Designing an antibody Fv against a YlxR family protein

The target is a YlxR family protein from Armatimonadota.

Target sequence: MTNKGTGNGEAGTGEESPPFVPRSSPPIPPRPAKRTPIRTCVACRTPGGKRGLIRVVRLPDATGVVLDPTGKRSGRGAYVCATVECVNNARKRKAFERSLKVAVTDDVFFALQNAVAEKAENEKGATTMS

Starting Fv, numbered sequentially along each chain: VH: QVQLQESGPGLVKPSQTLSLTCSFSGFSLDDRDLAVGWIRQPSGKGLEWLAHIRRKDKKYYNPSLKSRLTISKDTSKNQVSLKITSVTAADTAVYFCARIFHRIGLAYSWGQGTLVTVSS VL: DIQMTQSTSSLSASVGDRVTITCRASQSVSYNVNWYQQKPGKAVKLLIYWASNLLSGVPSRFSGSGSGTDYTLTISSLQQEDFATYFCQQGRSLPFTFGQGTKLEIK

Co-folded model of the target and the binder:
């Protein structure tokens, strides 16, 4: 297994880190956070996202994906900025399908755009459509 | 499979009340973002959104017709109804029921439509 | 209310042609423009939502673009089954409003 993924800054999960040359690889000094890992948008690659990130997670039986608003669902996840542009771009480029290795339906993208719209309404207070 | 089907009277006399019913399946109005609503089309003309209803009985009406419109739902039957009072020939149209995603502003699934003619 | 204008009510075209249908909003709608196809006796079909998202199952010859007030639907190589009426619709604010429609006819 070619572990090219070592460059992925995402290895914050149970990774063993056995450096034997103390000065060069002790596992990273405890940095904040991300410390544990800072997630990036699958569309624009901005760490932490442009207005925060929305998580989508693959279901354990691999039958599809769902939004994970609390971030607590177990399973492989992918993240997108809470912006119209990034959700549209993730759809066009099939970024979730590539990351999660499973088909993603239009209903998931409707739910993502709804979450983006809800966030915008909350930031402006109650405005027009609710 | 999402399905919506309209039923209506076919013919209504002027000044009477037009009543329409949409029966739907394959989704629930308990979803916080879904609505069922009505869009009409006079012959050879464009489409006009009339009203839609969401969970918790949240109702939305086209302001240009609001005084004449009443939308309601019967969740146990998966039905949404629309009444239009005091009809005139201008209310002659094909009436469509649609599943509307309220917050993102789109009508994803449409019924086949039912023609209503207002004529004396 | 936001008005949606399709300046062309009817277009004649031949199979294989590239067709562009334009829609203008009376104020910015921030990409919330949807495109629908209507054939006589058939249910209205959503083709494109939020300016440029092609609904699954819609042929890839359909595309949408635009920003602000100006939006377009493009059919890159017209097919026999594409002769229909096309509507744009804004979903930015209530009341949701539609363009007048563009009927695409065989030349």
């Amino acid at each position: 297994m070619t572990n090219k993924g070592t460059g992925n800054g995402e290895a914050g999960t149970g990774e063993e880190s056995p450096p034997f040359v103390p000065r060069s690889s002790p596992p990273i000094p405890p940095r904040p956070a991300k410390r544990t890992p800072i997630r990036t948008c699958v569309a624009c690659r901005t760490p932490g996202g442009k207005r925060g990130l929305i998580r989508v997670v693959r279901l354990p039986d691999a039958t599809g994906v769902v939004l994970d608003p609390t971030g607590k669902r177990s399973g492989r996840g992918a993240y997108v900025c809470a912006t119209v542009e990034c959700v549209n771009n993730a759809r066009k480029r099939k970024a979730f399908e590539r990351s999660l290795k499973v088909a993603v339906t239009d209903d998931v993208f409707f739910a993502l755009q709804n979450a983006v719209a809800e966030k915008a309404e909350n930031e402006k207070g109650a405005t027009t459509m609710s | 499979q999402v399905q919506l089907q309209e039923s209506g009277p076919g013919l209504v006399k002027p000044s009477q009340t037009l009543s329409l019913t949409c029966s739907f399946s394959g989704f629930s109005l308990d979803d916080r973002d879904l609505a069922v609503g009505w869009i009409r089309q006079p012959s050879g003309k464009g489409l006009e959104w009339l009203a839609h209803i969401r969970r918790k009985d949240k109702k939305y009406y086209n302001p240009s017709l609001k005084s004449r419109l009443t939308i309601s739902k019967d969740t146990s039957k998966n039905q949404v109804s629309l009444k239009i009072t005091s009809v005139t020939a201008a209310d002659t149209a094909v009436y469509f029921c649609a599943r509307i995603f309220h917050r993102i502003g789109l009508a994803y699934s449409w019924g086949q439509g039912t023609l209503v003619t207002v004529s004396s | 209310d936001i008005q949606m204008t399709q300046s062309t009510s009817s277009l004649s075209a031949s199979v294989g042609d590239r067709v562009t249908i334009t829609c203008r909003a009376s104020q910015s709608v921030s990409y919330n423009v949807n495109w629908y196809q209507q054939k006589p006796g058939k249910a209205v079909k959503l083709l494109i939502y939020w300016a440029s998202n092609l609904l699954s199952g819609v042929p890839s010859r359909f595309s949408g673009s635009g920003s602000g007030t100006d939006y377009t639907l493009t059919i890159s190589s017209l097919q026999q089954e594409d002769f229909a009426t096309y509507f744009c619709q804004q979903g930015r604010s209530l009341p949701f409003t539609f363009g007048q429609g563009t009927k695409l006819e065989i030349k």

Every structure and binding effect described here is computed, not measured.

The first trial combines VL S52E and N53W. Ser52 only grazes target Asn88, while Asn53 hydrogen-bonds to it and rests against target Arg91. Computed binding goes down. The variant has no reliable pose, so the cause is uncertain, though a bulky tryptophan may suit this polar contact poorly.

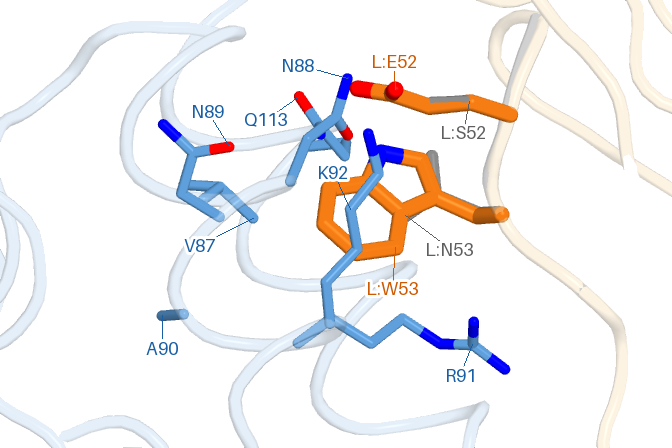
VL S52E and N53W overlaid on the parent pose near target Asn88 and Arg91, with old side chains gray, new ones orange and target residues blue. In every panel, a dashed line is a polar contact in that particular model; only those that persist from model to model count as bonds in the text.

The next trial pairs VH Y108L with VL R92K. Tyr108 lies against target Phe110, and Arg92 sits near the similarly charged target Lys124. The modelled interface deteriorates sharply. Lysine keeps the positive charge and leucine changes the shape offered to Phe110, but without a dependable structure neither can be singled out.

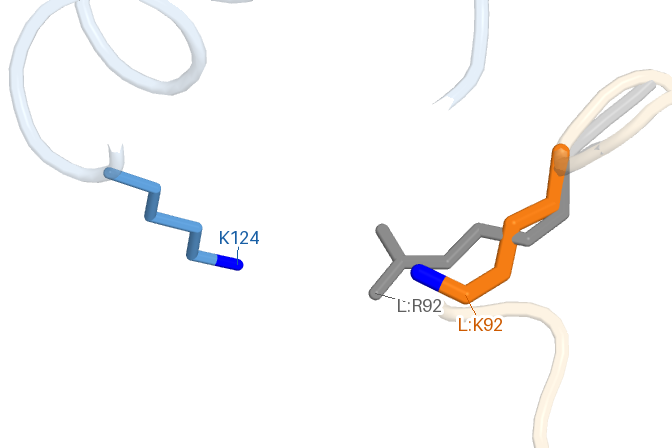
VL R92K overlaid on the parent pose beside target Lys124.

VH H102M and R103T alter CDR-H3. His102 has no stable target contact, whereas Arg103 hydrogen-bonds to target Asn114, lies along Ala117 and Glu118, and forms a salt bridge with Glu121. The pair is predicted to weaken binding. Its pose is uncertain, but threonine is probably too short to cover that stretch of helix.

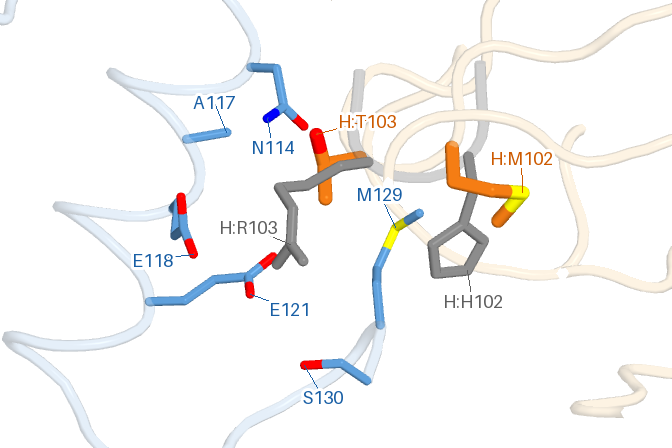
VH H102M and R103T overlaid on the parent pose near target Asn114, Ala117, Glu118 and Glu121.

VH R32D and R103K change that same arginine along with Arg32, the salt-bridge partner of target Glu118. The predicted effect is negative, and no clear pose emerges. Repulsion between the new aspartate and Glu118 is plausible, although the lysine may also contribute.

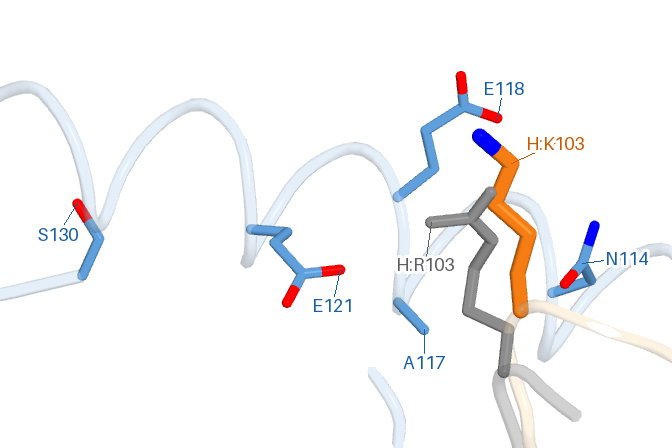
VH R103K with target Asn114, Ala117, Glu118 and Glu121.

VH H102L and Y108W replace the histidine that lacks a steady partner and the tyrosine that meets target Phe110. Computed binding falls. The variant cannot be placed reliably, so crowding by the larger tryptophan is only a possibility.

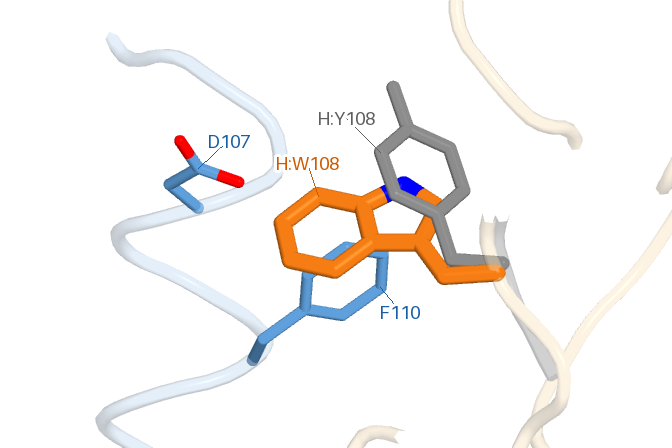
VH Y108W overlaid on the parent pose near target Asp107 and Phe110.

VL L55D replaces a leucine in contact with target Asp106. The modelled interface deteriorates, leaving the starting design as the parent sequence. There is no trustworthy pose, but putting one carboxylate against another is likely to be repulsive.

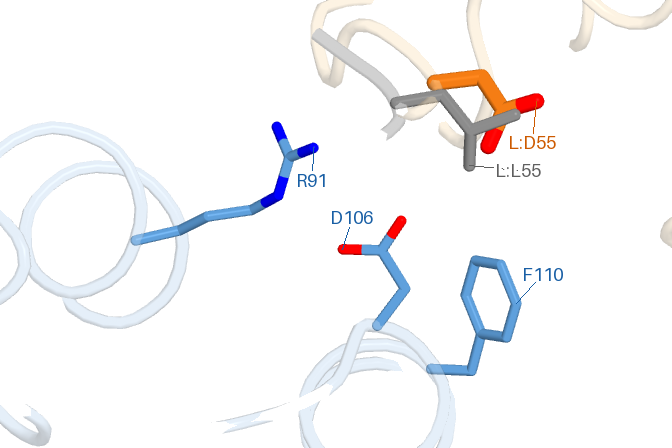
VL L55D with target Arg91, Asp106 and Phe110.

VH D33H changes a CDR-H1 aspartate that touches and hydrogen-bonds to target Asn114. Computed binding goes up greatly, and this variant becomes the parent sequence. His33 keeps the hydrogen bond and adds packing against target Leu67, Ala111 and Ala115. A ring that can hydrogen-bond probably suits this largely nonpolar patch better than a charged carboxylate.

The pose also shifts. VH Arg99 gains a salt bridge to target Asp107, and VH Phe101 reaches Ala111 and Asn114. Some contacts lapse, including the bridge from VH Arg103 to target Glu121 and the packing of VL Trp50 against target Gln113.

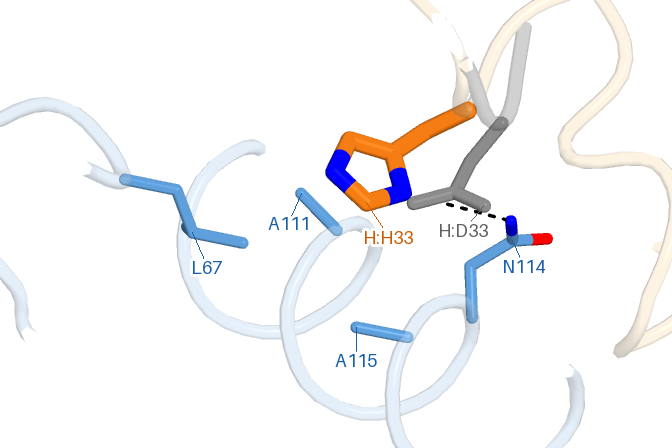
VH D33H with target Leu67, Ala111, Asn114 and Ala115, the old binder overlaid on the new pose.

VH I104T replaces an isoleucine that now leans on target Gln113. Computed binding is essentially unchanged, and the replacement is not kept. Thr104 touches both Gln113 and Asn114, with some contacts rearranging elsewhere. Threonine branches at the beta carbon, as isoleucine does, which may make it an adequate substitute.

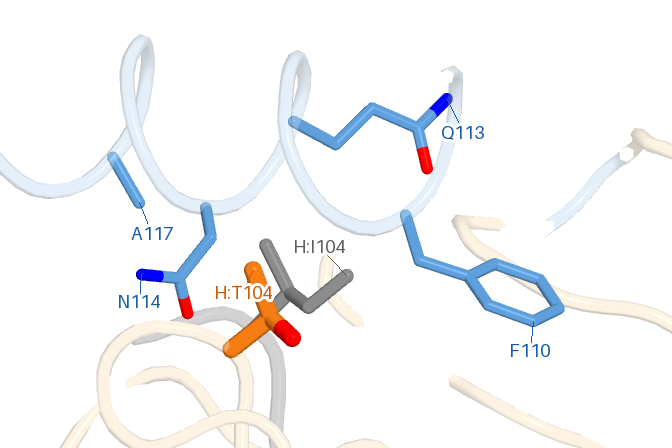
VH I104T with target Phe110, Gln113, Asn114 and Ala117.

VH I104L tries an isomer at the same contact with Gln113. The predicted effect is negative. Leu104 touches target Phe110, Gln113 and Asn114, and VH Arg103 gains salt bridges, but VH Phe101 loses target Ala111 and Asn114, and VH His33 loses Ala115. Moving the branch point may unsettle neighboring packing, so extra contacts at one residue need not help overall.

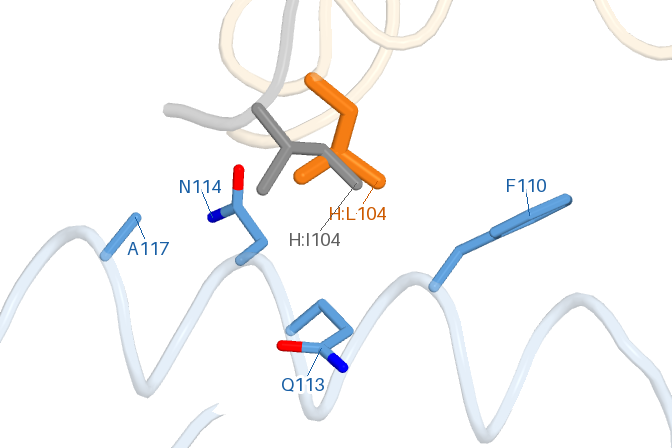
VH I104L beside target Phe110, Gln113, Asn114 and Ala117.

VH R32K keeps the positive charge on the residue paired with target Glu118. Computed binding drops steeply. Lys32 has no lasting target contact, and VH His33 and Phe101 again lose some packing. Charge alone seems insufficient: the bridge probably depends on arginine's longer reach and broad guanidinium group.

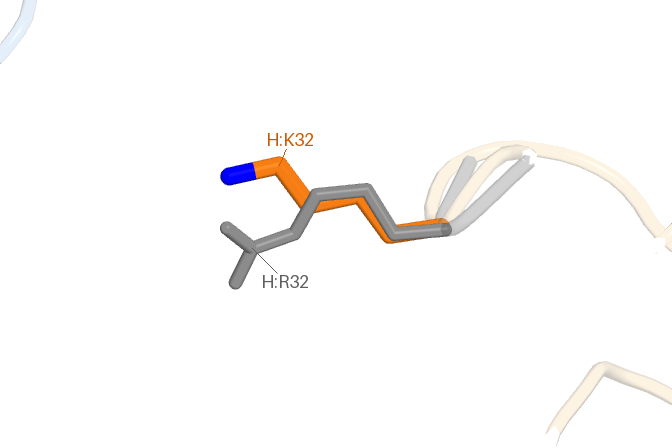
VH R32K with the old binder overlaid on the new pose and no target residue close enough to draw.

VH R99Y puts an aromatic ring in place of the arginine paired with target Asp107. This is predicted to weaken binding greatly. Tyr99 finds no steady partner, and losing the salt bridge is the likely cost.

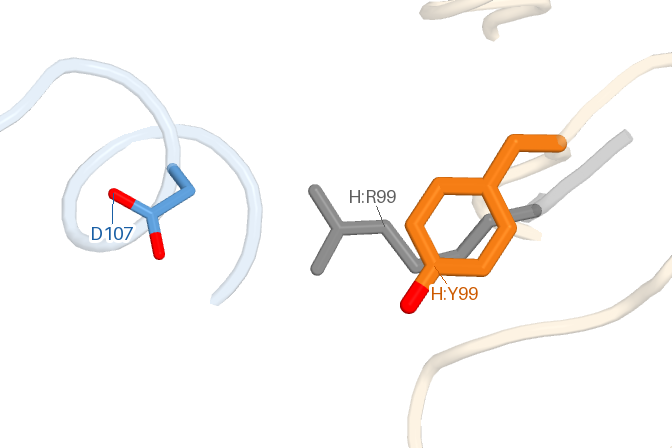
VH R99Y with target Asp107.

VL W50K replaces a tryptophan resting on target Val84. Computed binding stays about level, and the parent sequence keeps Trp50. Lys50 only brushes Val84 and Gln113, while VL Phe96 picks up target Met129. Either the tryptophan contributes little or the new contact may offset its loss.

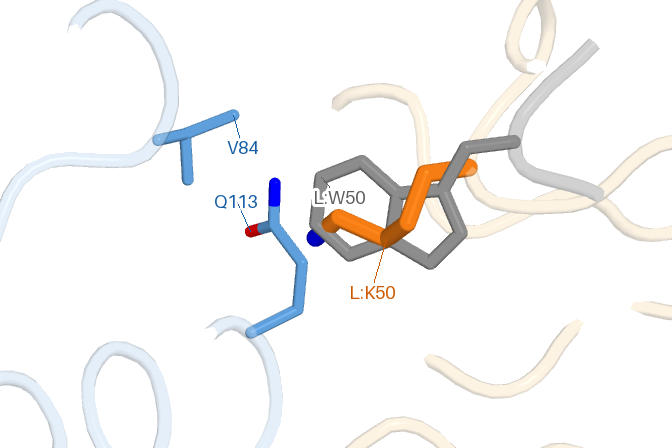
VL W50K with target Val84 and Gln113.

VH I104L returns alongside VL S56G. Ile104 contacts target Gln113, and Ser56 hydrogen-bonds to target Asp106 through both backbone and side chain. The modelled interface deteriorates severely, with no dependable pose. Leucine alone costs less, suggesting that glycine adds a penalty, perhaps by removing the hydroxyl and loosening the loop.

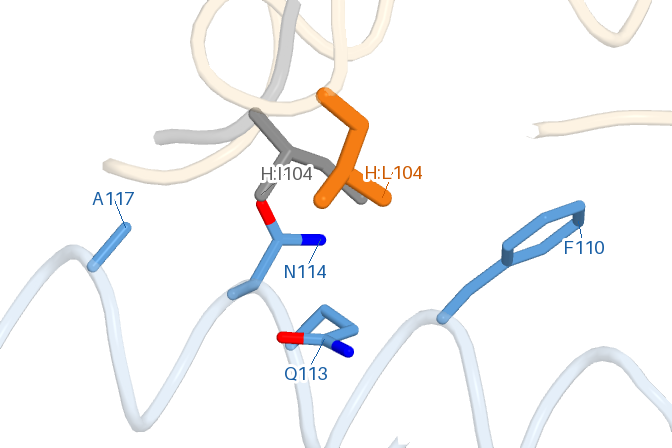
VH I104L in the paired variant, with target Phe110, Gln113, Asn114 and Ala117.

VH I104H brings an imidazole ring to the isoleucine's place against Gln113. The predicted effect is strongly negative. No reliable structure explains it, but the threonine, leucine and histidine results together suggest a preference for a compact, beta-branched side chain.

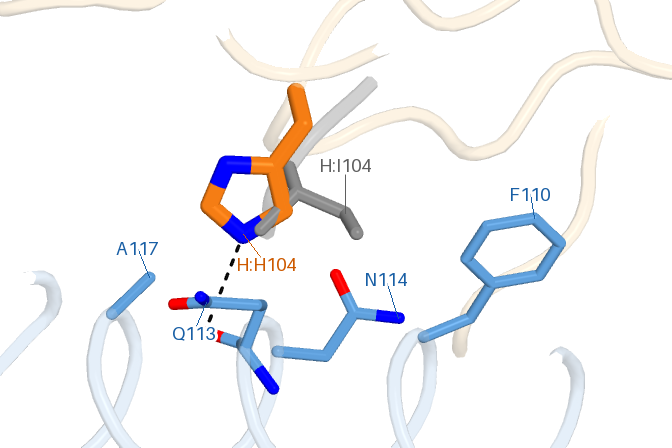
VH I104H with target Phe110, Gln113, Asn114 and Ala117.

VL Y31N changes a CDR-L1 tyrosine with no consistent target contact. Computed binding goes up, and Asn31 joins VH His33 in the parent sequence. The asparagine has no steady contact either, although VL Trp50 regains target Gln113. The effect may be indirect, and the contacts do not clearly explain it.

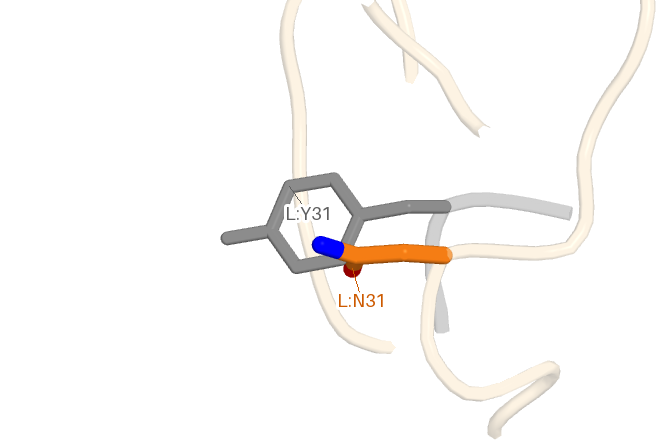
VL Y31N, with no target residue near enough to draw.

VH R103Y and Y108N come next. Arg103 now lies against target Asn114 and Glu118, with a backbone hydrogen bond to Asn114, and Tyr108 meets target Phe110. The pair is predicted to strengthen binding, and both replacements are carried forward. Tyr103 retains the backbone bond and extends its packing to Ala117 and Glu121, while Asn108 still touches Phe110. VH His33 and His102 give up some contact with Asn114. A flat ring along the helix could explain the gain, but neither replacement is tested alone.

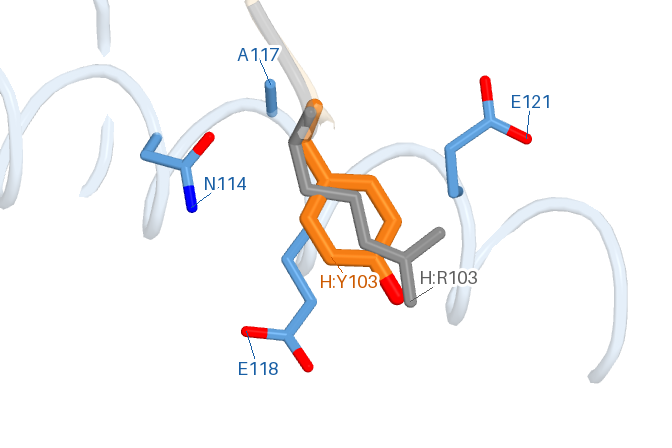
VH R103Y with target Asn114, Ala117, Glu118 and Glu121.

VH F101N and VL W50N exchange aromatic rings for amides. Phe101 sits against target Phe110, Ala111 and Asn114, and Trp50 against Val84 and Gln113. Computed binding goes down sharply, so neither is kept. Asn101 hydrogen-bonds to Asn114 but loses the packing, Asn50 only skims Val84 and Asn88, and VH His33 loses its Ala111 contact and Asn114 hydrogen bond. Since lysine is tolerated at VL position 50 in an earlier parent, losing Phe101 is the likelier cause, though this trial cannot separate them.

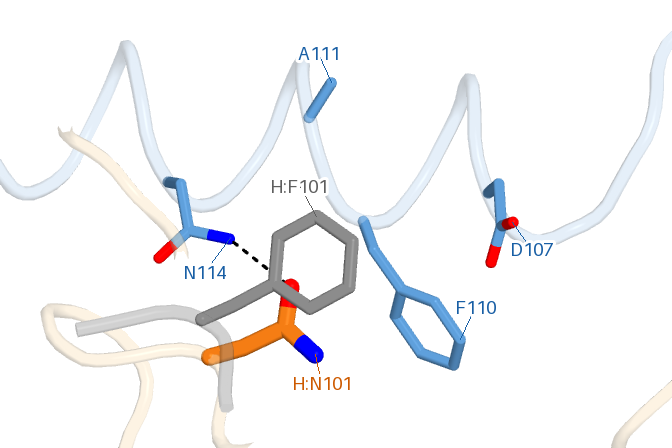
VH F101N with target Asp107, Phe110, Ala111 and Asn114.

The best design overall carries VH D33H, R103Y and Y108N with VL Y31N. Its predicted binding is far better than that of the start, and its interface is modelled with confidence.

Final sequence: VH: QVQLQESGPGLVKPSQTLSLTCSFSGFSLDDRHLAVGWIRQPSGKGLEWLAHIRRKDKKYYNPSLKSRLTISKDTSKNQVSLKITSVTAADTAVYFCARIFHYIGLANSWGQGTLVTVSS VL: DIQMTQSTSSLSASVGDRVTITCRASQSVSNNVNWYQQKPGKAVKLLIYWASNLLSGVPSRFSGSGSGTDYTLTISSLQQEDFATYFCQQGRSLPFTFGQGTKLEIK

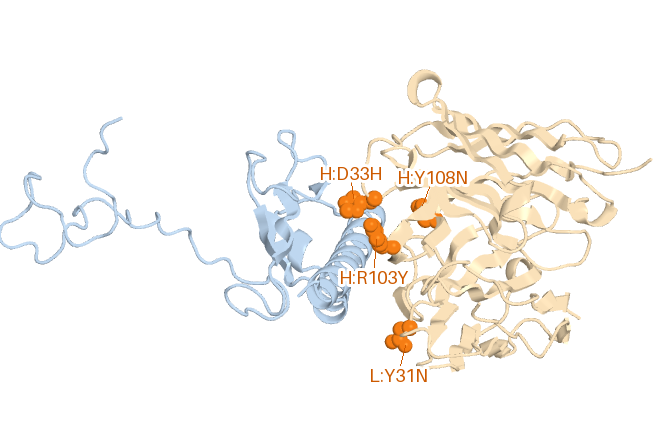
The whole final complex, with the target pale blue, the binder pale orange and side chains that differ from the start as orange spheres.

The predictions favor a binder that covers the target helix from Asp106 to Glu121, centered on Phe110 and Asn114. In VH, that means a hydrogen-bonding ring at position 33 against target Ala111, Asn114 and Ala115, an aromatic at 101, and isoleucine or threonine at 104. Arginines at VH 32 and 99 flank this core, pairing with target Glu118 and Asp107. VH Tyr103 and Asn108 are favored as a pair, and VL Asn31 helps without steady contact.

VH Leu106 and VL Tyr49 and Leu55 complete the nonpolar surroundings of target Phe110. VL also supplies hydrogen bonds, from Tyr49 to target Arg91, Asn53 to Asn88 and Gln113, and Ser56 to Asp106.

The predictions argue against aspartate at VH 33 or VL 55, leucine or histidine at VH 104, and giving up either flanking arginine, even for lysine at 32. With less certainty, because the evidence comes from paired replacements, they also discourage removing the ring at VH 101, adding bulk at VL 53 or placing glycine at VL 56.